# Side-chain replacements in an antibody Fv against a bacterial HEPN domain-containing protein

Target, a bacterial HEPN domain-containing protein: MISEQLRLLVEYRFSQAKQTLEEAKILVNNCAYRGSINRSYYAMFYGTMGLLSLKNIGSSKHSGVISFFDREFIKTGELSKDLSRSLHRAFEERQMSDYGEMLEPDELTARELIDQADVFISSIIKEKHQH

Starting antibody Fv: VH: EVQLVESGGGLVQPKGSLKLSCAASGFTFSDSLMNWVRQAPGKGLEWVARIGSKSADYATYYADSVKDRFTISRDDSQSMLYLQMNNLKTEDTAMYYCVRQGSEKVTKRRTRLVFYWGQGTLVTVSA VL: DIQMTQSTSSLSASLGDRVTISCRASQDIINVLNWYQQKPDGTVKVLIYYANRLESGVPSRFSGSGSGTDYSLTISNLEQEDIATYFCQQFFSYPLTFGGGTKLEIK

A model of the two together, with the target as the first chain:
């Protein structure tokens, strides 16, 4: 049984993740592919932060959050390796889109990441609710 | 060479109707987001409507000031954008621009965004 | 609705000057913003897309910067042809909105 404060924090993070994913869908339809990829990554990132808070784990660095996700949920078998691949892909695409070359990602990449983020968020919400 | 040529502007009375056209050439029309943007005399720019590309299922969006009076549409086979304007008001008086937003492939999975504006067509709504 | 504010409506500068035009969004738009130039004859073109990407054919004396809610267009080495009105526009969410414009004049 988790504290009320922890339950509310996790629900906030999952709500934040869902809202961020809806932003990615709007942005891809506006040809804002960098923005869409940014939102898809952050949707998965916020969901991951919510999930890690259940184990009282956090990090101030993106790479730390991703590493803890892999250690605590993927290597343990609690979640599918496909979710780790999705999170890592999104992190890499966000890095290249936001801080790399001056070119934009294509529409297909942005839409693929939206689909992956949707599966990711649905999966972590299901995992939290299972007994 | 990309070209956007608006037509169909003119003088119309309040509560009247007018249909604007924009003929497009020099790019794959079905891949582009298309917009109408207007500018009233001596005023700034105001977005009017957008119609999505084929991949966006041609989704349409409107400014609140024109919703339910204006209809944006496109004919990809003829590379044409349209704006049907009904129940016109004096505040609809403006230069109307056809605006393309699209992307061009540069390398594998990388693109450049492209934007083009037409020269505009003048709509005057006056008694 | 996202309001875009260009606090300076009119600006005078001398040839060769460096000019900065500001634009503030009412919320974070994650660089989903364009800068447009409207010449006195009414023709409009994009200068900068996604806050800091230079459109093809635009002189390198134009640059964009900013993040979050605060964005800027900088024109270095001002030239006579830069007499125009400059607009920012967000395309993060509907309705799409423009700033009020900044008219640049050469004194």
């Amino acid at each position: 049984m988790i504290s009320e404060q922890l339950r509310l924090l996790v629900e906030y993070r999952f709500s934040q993740a869902k809202q961020t994913l809806e932003e990615a869908k709007i942005l891809v339809n506006n040809c804002a592919y960098r923005g869409s990829i940014n939102r898809s990554y952050y949707a998965m990132f916020y969901g991951t932060m919510g999930l890690l808070s259940l184990k009282n784990i956090g990090s101030s660095k993106h790479s730390g959050v991703i590493s803890f996700f892999d250690r605590e949920f993927i290597k343990t078998g609690e979640l599918s390796k496909d979710l780790s691949r999705s999170l890592h892909r999104a992190f890499e695409e966000r890095q290249m889109s936001d801080y790399g070359e001056m070119l934009e990602p294509d529409e297909l990449t942005a839409r693929e990441l939206i689909d992956q983020a949707d599966v990711f968020i649905s999966s972590i919400i299901k995992e939290k609710h299972q007994h | 060479e990309v070209q956007l040529v608006e037509s169909g502007g003119g003088l119309v009375q309040p509560k009247g109707s007018l249909k604007l056209s924009c003929a497009a050439s020099g790019f794959t029309f079905s891949d582009s987001l298309m917009n109408w943007v207007r500018q009233a005399p001596g005023k700034g720019l105001e977005w009017v409507a957008r119609i999505g590309s084929k991949s966006a299922d041609y989704a349409t969006y409107y400014a609140d000031s024109v919703k339910d009076r204006f209809t944006i549409s496109r004919d990809d086979s003829q590379s044409m954008l349209y704006l049907q304007m009904n129940n016109l008001k004096t505040e609809d008086t403006a230069m109307y621009y056809c605006v393309r937003q699209g992307s061009e492939k540069v390398t594998k999975r990388r693109t450049r965004l492209v934007f083009y504006w037409g020269q505009g067509t003048l709509v005057t709504v006056s008694a | 609705d996202i309001q875009m504010t260009q606090s300076t409506s009119s600006l005078s500068a001398s040839l060769g000057d460096r000019v900065t035009i500001s634009c503030r969004a009412s919320q974070d738009i994650i660089n989903v913003l364009n800068w447009y130039q409207q010449k006195p004859d009414g023709t409009v073109k994009v200068l900068i897309y996604y806050a800091n990407r230079l459109e093809s054919g635009v002189p390198s004396r134009f640059s964009g910067s900013g993040s979050g809610t605060d964005y800027s267009l900088t024109i270095s080495n001002l030239e006579q042809e830069d007499i125009a009105t400059y607009f920012c526009q967000q395309f993060f969410s509907y309705p799409l909105t423009f700033g009020g414009g900044t008219k640049l004049e050469i004194k």

The site has two main parts. One surrounds target Asn30, where a short loop joins two helices and both antibody chains converge. The other is the target loop from Met102 to Asp106, whose backbone pairs with the third heavy-chain binding loop, CDR-H3. Light-chain CDR-L2 reaches both parts, near target Arg34 and Glu104. Numbering is sequential along each chain.

All structures and effects on binding described here are computational estimates, and none has been tested experimentally. Each trial modifies the working design, the best design up to that point.

## CDR-L2 and the surface around target Asn30

In trial 1, heavy-chain p.Arg50Tyr/p.Leu113Tyr with light-chain p.Ile30Leu/p.Tyr50Leu is computed to be strongly negative for binding relative to the starting design. Beforehand, heavy-chain Arg50 hydrogen-bonds to target Asn30, light-chain Ile30 and Tyr50 rest against target Gly35, and heavy-chain Leu113 only grazes the surface. The variant cannot be placed reliably on the target, so the responsible replacement is unknown.

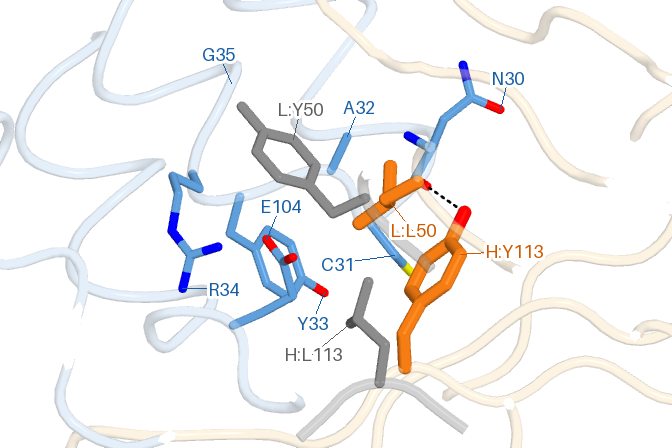
Heavy-chain p.Leu113Tyr and light-chain p.Tyr50Leu near target Tyr33, Arg34 and Glu104, with old side chains gray, new ones orange and target residues blue. The close-ups each come from a single predicted structure, whose polar contacts are dashed; the description keeps to bonds found in a majority of the models.

Against the working design, the trial 2 variant, heavy-chain p.Val106Ile with light-chain p.Arg53Asn, loses on predicted affinity. The isoleucine gives up valine's packing against target Leu103. Light-chain Arg53 forms a salt bridge with target Glu104 and rests on Met102, whereas the shorter, neutral asparagine only brushes target Arg34 and Glu104. Either replacement could contribute.

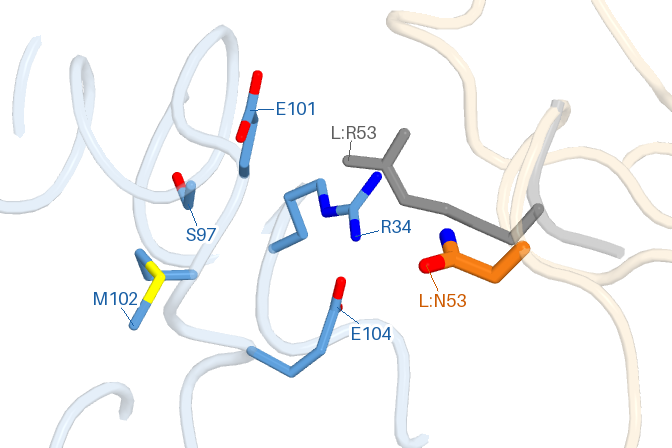
Light-chain p.Arg53Asn beside target Arg34, Met102 and Glu104.

In trial 3, the modeled complex suggests that heavy-chain p.Ser55Trp/p.Val106Ile with light-chain p.Tyr50Leu/p.Phe91Trp greatly loosens binding. Both tryptophans find surface to lie against, but heavy-chain position 55 loses its hydrogen bond to target Glu107. Light-chain Leu50, lacking ring and hydroxyl, keeps neither tyrosine's packing against target Arg34 nor its bond to the Gly35 backbone, and light-chain Ile30 also disengages. The added bulk apparently cannot offset these losses.

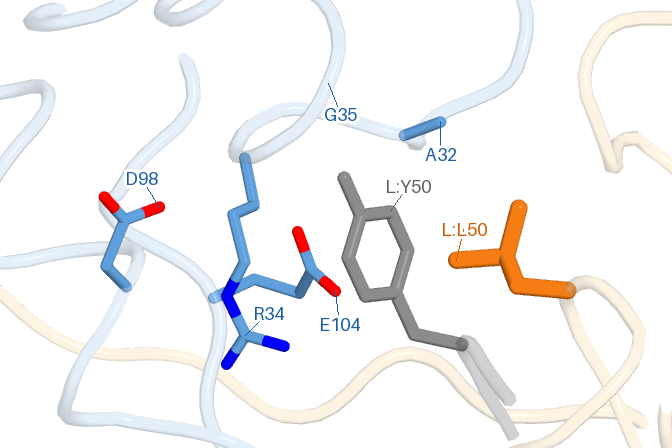
Light-chain p.Tyr50Leu beside target Ala32, Arg34 and Gly35.

Predicted affinity following heavy-chain p.Leu33Met with light-chain p.Arg53Glu, in trial 4, decreases. The charge reversal exchanges a salt bridge to target Glu104 for one to Arg34. Meanwhile, the methionine loses leucine's contact with target Asn30, and light-chain Tyr49 leaves target Glu104. Relieving the repulsion between two arginines seems insufficient here.

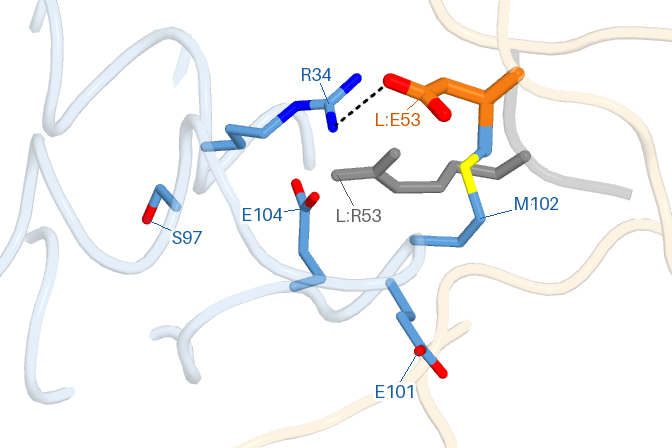
Light-chain p.Arg53Glu near target Arg34, Met102 and Glu104.

## CDR-H3 and its light-chain neighbors

The trial 5 variant, heavy-chain p.Arg110His with light-chain p.Ile30Glu/p.Ser93Glu/p.Tyr94His, is predicted to engage the target far less strongly than the working design. It removes the arginine that pairs with target Glu93, the tyrosine bonded to target Asn30, and the isoleucine lying on target Gly35 and Arg39. No dependable model shows what the new side chains do.

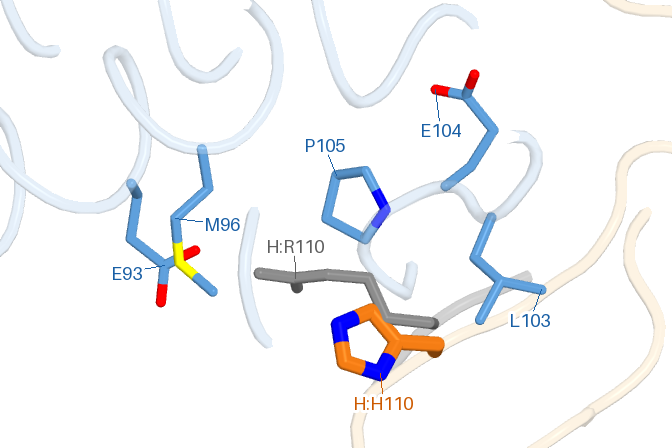
Heavy-chain p.Arg110His near target Glu93, Met96 and Leu103.

In trial 6, heavy-chain p.Arg109Lys/p.Arg110Lys is computed to be roughly flat for binding, and the working design stays unchanged. Salt bridges to target Glu93, Asp106 and Glu112 disappear. However, heavy-chain Lys109 retains the backbone hydrogen bond with target Asp106, and heavy-chain Lys110 still lies against target Leu103. Backbone pairing and packing may therefore matter more than those particular salt bridges.

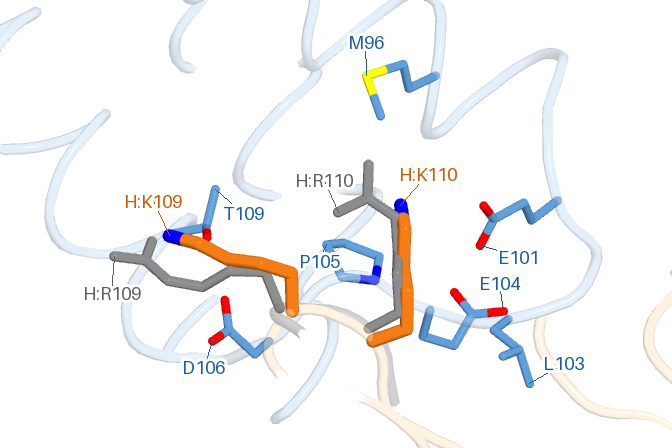
Heavy-chain p.Arg109Lys/p.Arg110Lys alongside target Met96, Leu103 and Asp106.

Against the working design, the trial 7 variant, heavy-chain p.Gln101Trp with light-chain p.Arg53Asn, wins on predicted affinity and is carried forward. The tryptophan loses glutamine's hydrogen bond to the target Asn30 backbone and scarcely meets that residue. The asparagine keeps contact with target Met102, shedding both the Glu104 salt bridge and the like charge beside Arg34. Elsewhere, heavy-chain Leu113 settles against target Glu104 and light-chain Leu54 against target Met102. Since the same asparagine accompanies a loss in trial 2, the gain may depend on the tryptophan and this repacking.

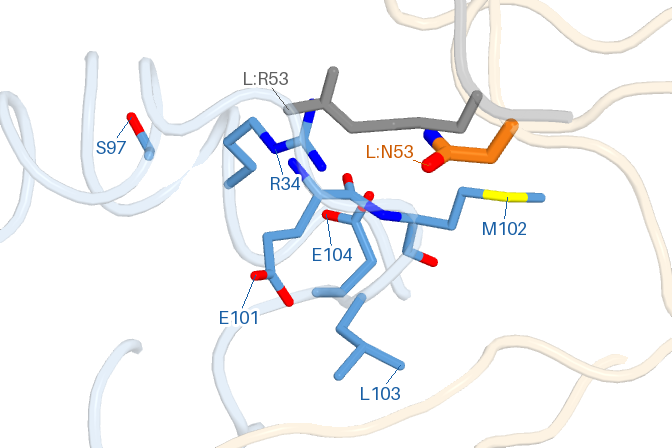
Light-chain p.Arg53Asn near target Arg34, Met102, Leu103 and Glu104.

In trial 8, modeling suggests that heavy-chain p.Arg112Trp with light-chain p.Tyr50Arg, versus the new working design, greatly loosens binding. Heavy-chain Arg112 only skims target Leu103, while light-chain Tyr50 fits against target Ala32, Arg34 and Glu104 and bonds to the Gly35 backbone. An arginine in the tyrosine's place might repel target Arg34, but the complex is too uncertain to confirm this or exclude the tryptophan.

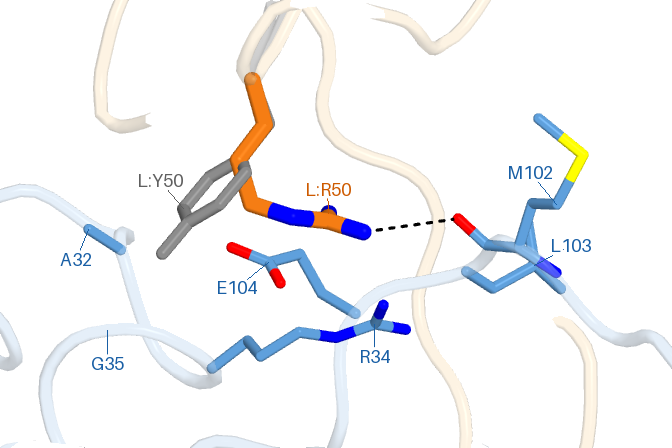
Light-chain p.Tyr50Arg beside target Arg34, Gly35 and Glu104.

Expected affinity following heavy-chain p.Ala56Thr/p.Ser103Pro/p.Val106Ile/p.Arg109Lys, in trial 9, decreases. The proline gains packing against target Cys31 and Tyr33, and the isoleucine stays on Leu103. However, the threonine loses contact with target Asn29, the lysine lacks arginine's hydrogen bond to target Thr109, and light-chain Tyr50 trades its bond to target Gly35 for one to Glu104. The losses plausibly outweigh the gains.

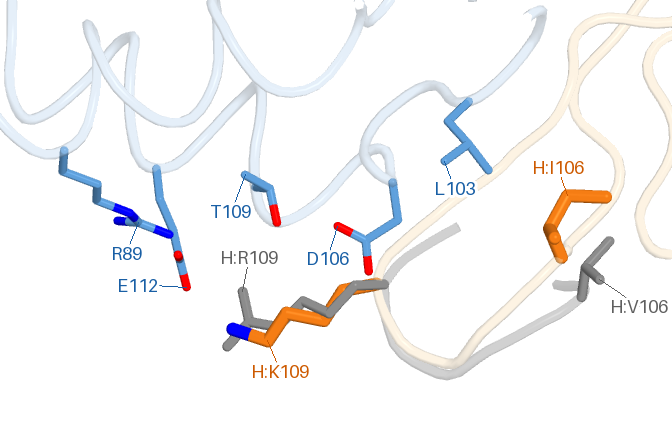
Heavy-chain p.Val106Ile/p.Arg109Lys near target Leu103, Asp106 and Thr109.

The trial 10 variant, heavy-chain p.Trp101Gln/p.Val106Ile/p.Val114Asp with light-chain p.Pro95His, is predicted to engage the target much less strongly. Of the original residues, only heavy-chain Val106 has a firm target contact, with Leu103, and the variant yields no trustworthy complex. Reverting the tryptophan or adding a charge near the base of CDR-H3 could disturb the loop, but the contacts offer no explanation.

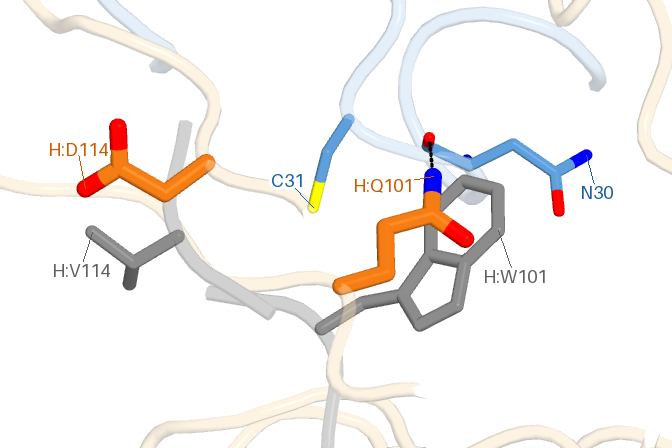
Heavy-chain p.Trp101Gln/p.Val114Asp with target Asn30 and Cys31.

In trial 11, heavy-chain p.Arg110Tyr with light-chain p.Tyr49Ser/p.Tyr50Phe/p.Phe92Ser is computed to be strongly negative for binding. In the working design, the two light-chain tyrosines bond to the target backbone at Met102 and Gly35. Light-chain Phe92 covers target Glu23 and Leu27, and heavy-chain Arg110 meets target Leu103. The variant's placement is unresolved, although removing two aromatic rings and a bonding hydroxyl from the light chain is a plausible cause.

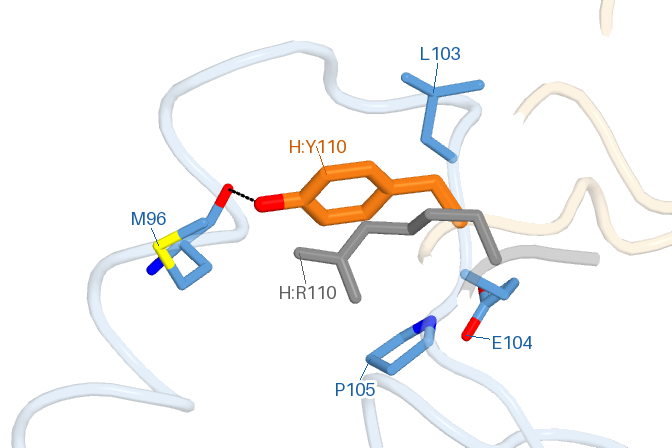
Heavy-chain p.Arg110Tyr near target Met96 and Leu103.

Against the working design, the trial 12 variant, heavy-chain p.Arg50Tyr with light-chain p.Tyr50Leu/p.Asn53Trp/p.Ser93Ala, loses heavily on predicted affinity. The hydrogen bond from heavy-chain position 50 moves from target Asn30 to the Asn29 backbone, and the tryptophan spreads over target Arg34, Met102 and Leu103. Light-chain Leu50 again makes only glancing contact, and the bonds to the target backbone at Gly35 and Met102 vanish. Broader packing appears a poor substitute for these bonds.

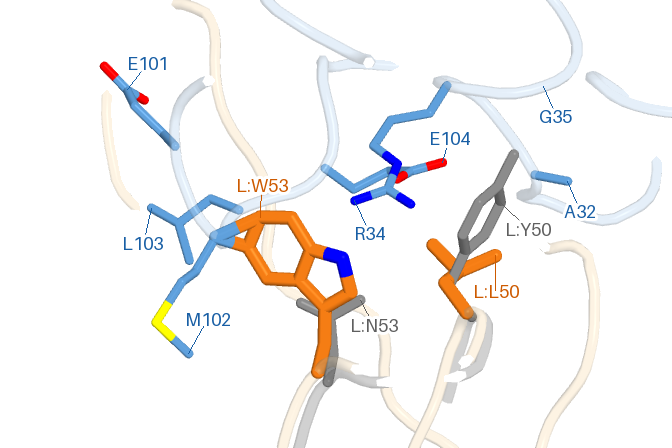
Light-chain p.Tyr50Leu/p.Asn53Trp beside target Arg34, Gly35 and Met102.

## The rim of the interface and CDR-L3

In trial 13, the modeled complex suggests that heavy-chain p.Thr107Lys with light-chain p.Glu55Gln tightens binding, and both replacements join the working design. Neither original residue holds a stable target contact. The longer lysine reaches target Leu103, while the glutamine stays out of contact. Light-chain Asn53 gains a hydrogen bond to target Glu104, although heavy-chain Thr111 loses one to that residue's backbone. The more positive net charge may suit this acidic target loop, but neither replacement is tested alone.

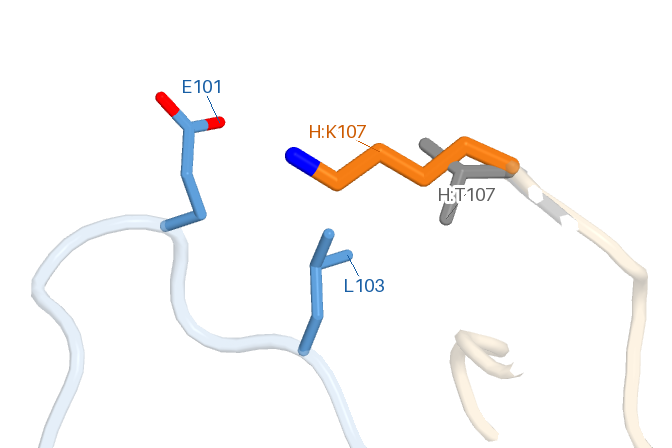
Heavy-chain p.Thr107Lys near target Glu101 and Leu103.

Predicted affinity following light-chain p.Ile30Val/p.Tyr94Ser, in trial 14, falls sharply relative to the updated working design. The isoleucine rests on target Gly35, Asn38 and Arg39, whereas valine hardly reaches the latter two. Serine loses tyrosine's packing against target Ile26 and Asn30, along with its hydrogen bond. Both smaller side chains probably fall short of the helical surface.

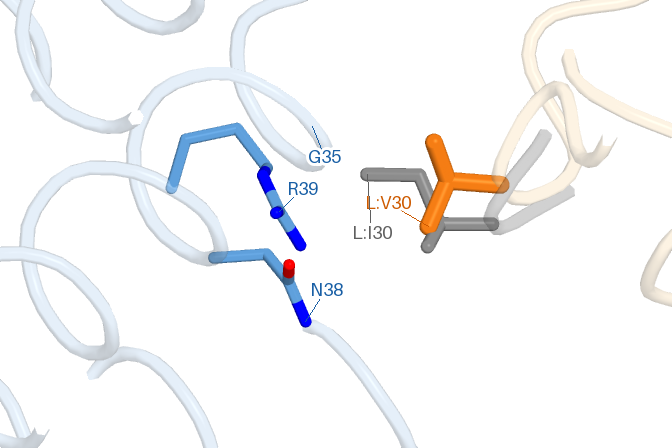
Light-chain p.Ile30Val beside target Gly35, Asn38 and Arg39.

The trial 15 variant, heavy-chain p.Ala56Thr/p.Ser103Pro, is expected to engage the target less strongly than the working design. As in trial 9, proline sits more closely against target Tyr33 while threonine loses alanine's contact with target Asn29. Heavy-chain Lys107 also leaves target Leu103, perhaps because proline constrains the CDR-H3 backbone.

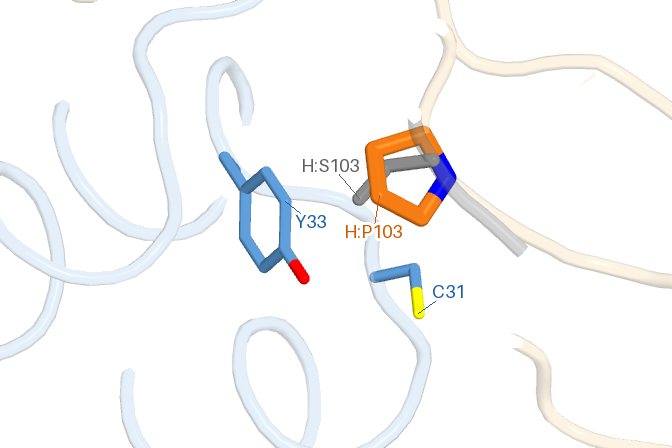
Heavy-chain p.Ser103Pro beside target Cys31 and Tyr33.

In trial 16, heavy-chain p.Asp31Lys/p.Ala56Thr/p.Val114Ser with light-chain p.Pro95His is computed to be positive for binding and is adopted. Here the threonine preserves contact with target Asn29, which casts suspicion on the proline in trials 9 and 15. The other replaced positions have no stable target contact before or after, so any effect is presumably indirect. In CDR-L3, light-chain Tyr94 releases target Asn30, the light-chain Ser93 backbone bonds to it instead, and light-chain Phe92 gains contact with target Glu23.

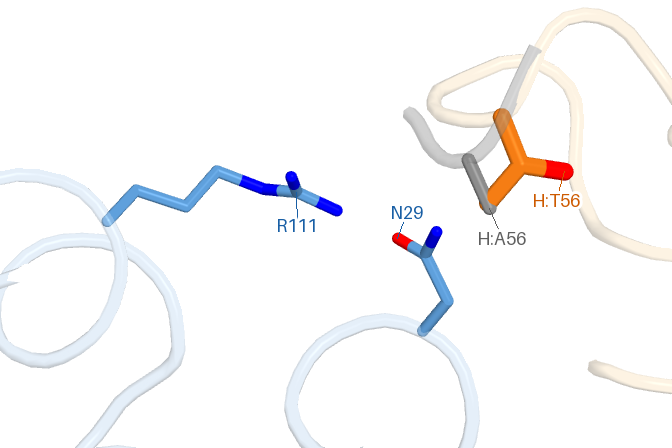
Heavy-chain p.Ala56Thr near target Asn29 and Arg111.

## The interface as a whole

The best design combines trials 7, 13 and 16, carrying heavy-chain p.Asp31Lys/p.Ala56Thr/p.Gln101Trp/p.Thr107Lys/p.Val114Ser and light-chain p.Arg53Asn/p.Glu55Gln/p.Pro95His. Its interface is modeled with confidence, and its predicted binding is far better than that of the starting design.

Final antibody Fv: VH: EVQLVESGGGLVQPKGSLKLSCAASGFTFSKSLMNWVRQAPGKGLEWVARIGSKSTDYATYYADSVKDRFTISRDDSQSMLYLQMNNLKTEDTAMYYCVRWGSEKVKKRRTRLSFYWGQGTLVTVSA VL: DIQMTQSTSSLSASLGDRVTISCRASQDIINVLNWYQQKPDGTVKVLIYYANNLQSGVPSRFSGSGSGTDYSLTISNLEQEDIATYFCQQFFSYHLTFGGGTKLEIK

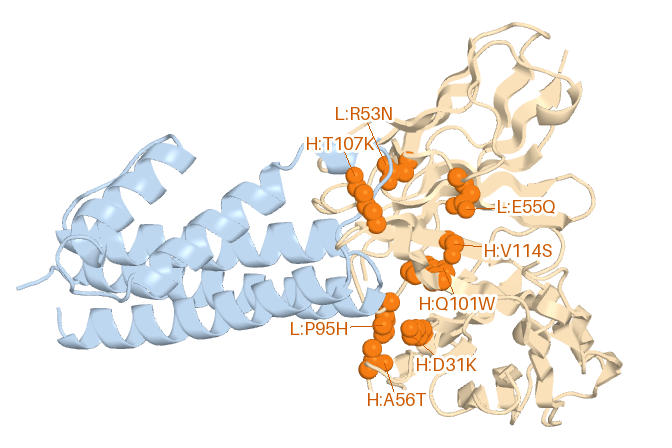
The whole final complex, with the target pale blue, the binder pale orange and side chains that differ from the start as orange spheres.

The predictions favor a binder that holds both parts of the site, although grouped replacements make each positional preference an inference. Along the target loop, they favor backbone pairing from heavy-chain Arg109 and Thr111, with long, positive side chains at heavy-chain positions 107, 109 and 110. Around target Asn30, they favor hydrogen bonds from heavy-chain Arg50 and the CDR-L3 backbone. Against the helices, they favor light-chain Ile30, aromatic residues at light-chain positions 92 and 94, and especially light-chain Tyr50, every replacement of which accompanies a large predicted loss. A neutral asparagine suits light-chain position 53 when heavy-chain Trp101 is present.

The changes to avoid, on these predictions, are shrinking the light-chain side chains that cover the helices, placing proline at heavy-chain position 103, and giving up the hydrogen bond to the target Gly35 backbone for added bulk elsewhere.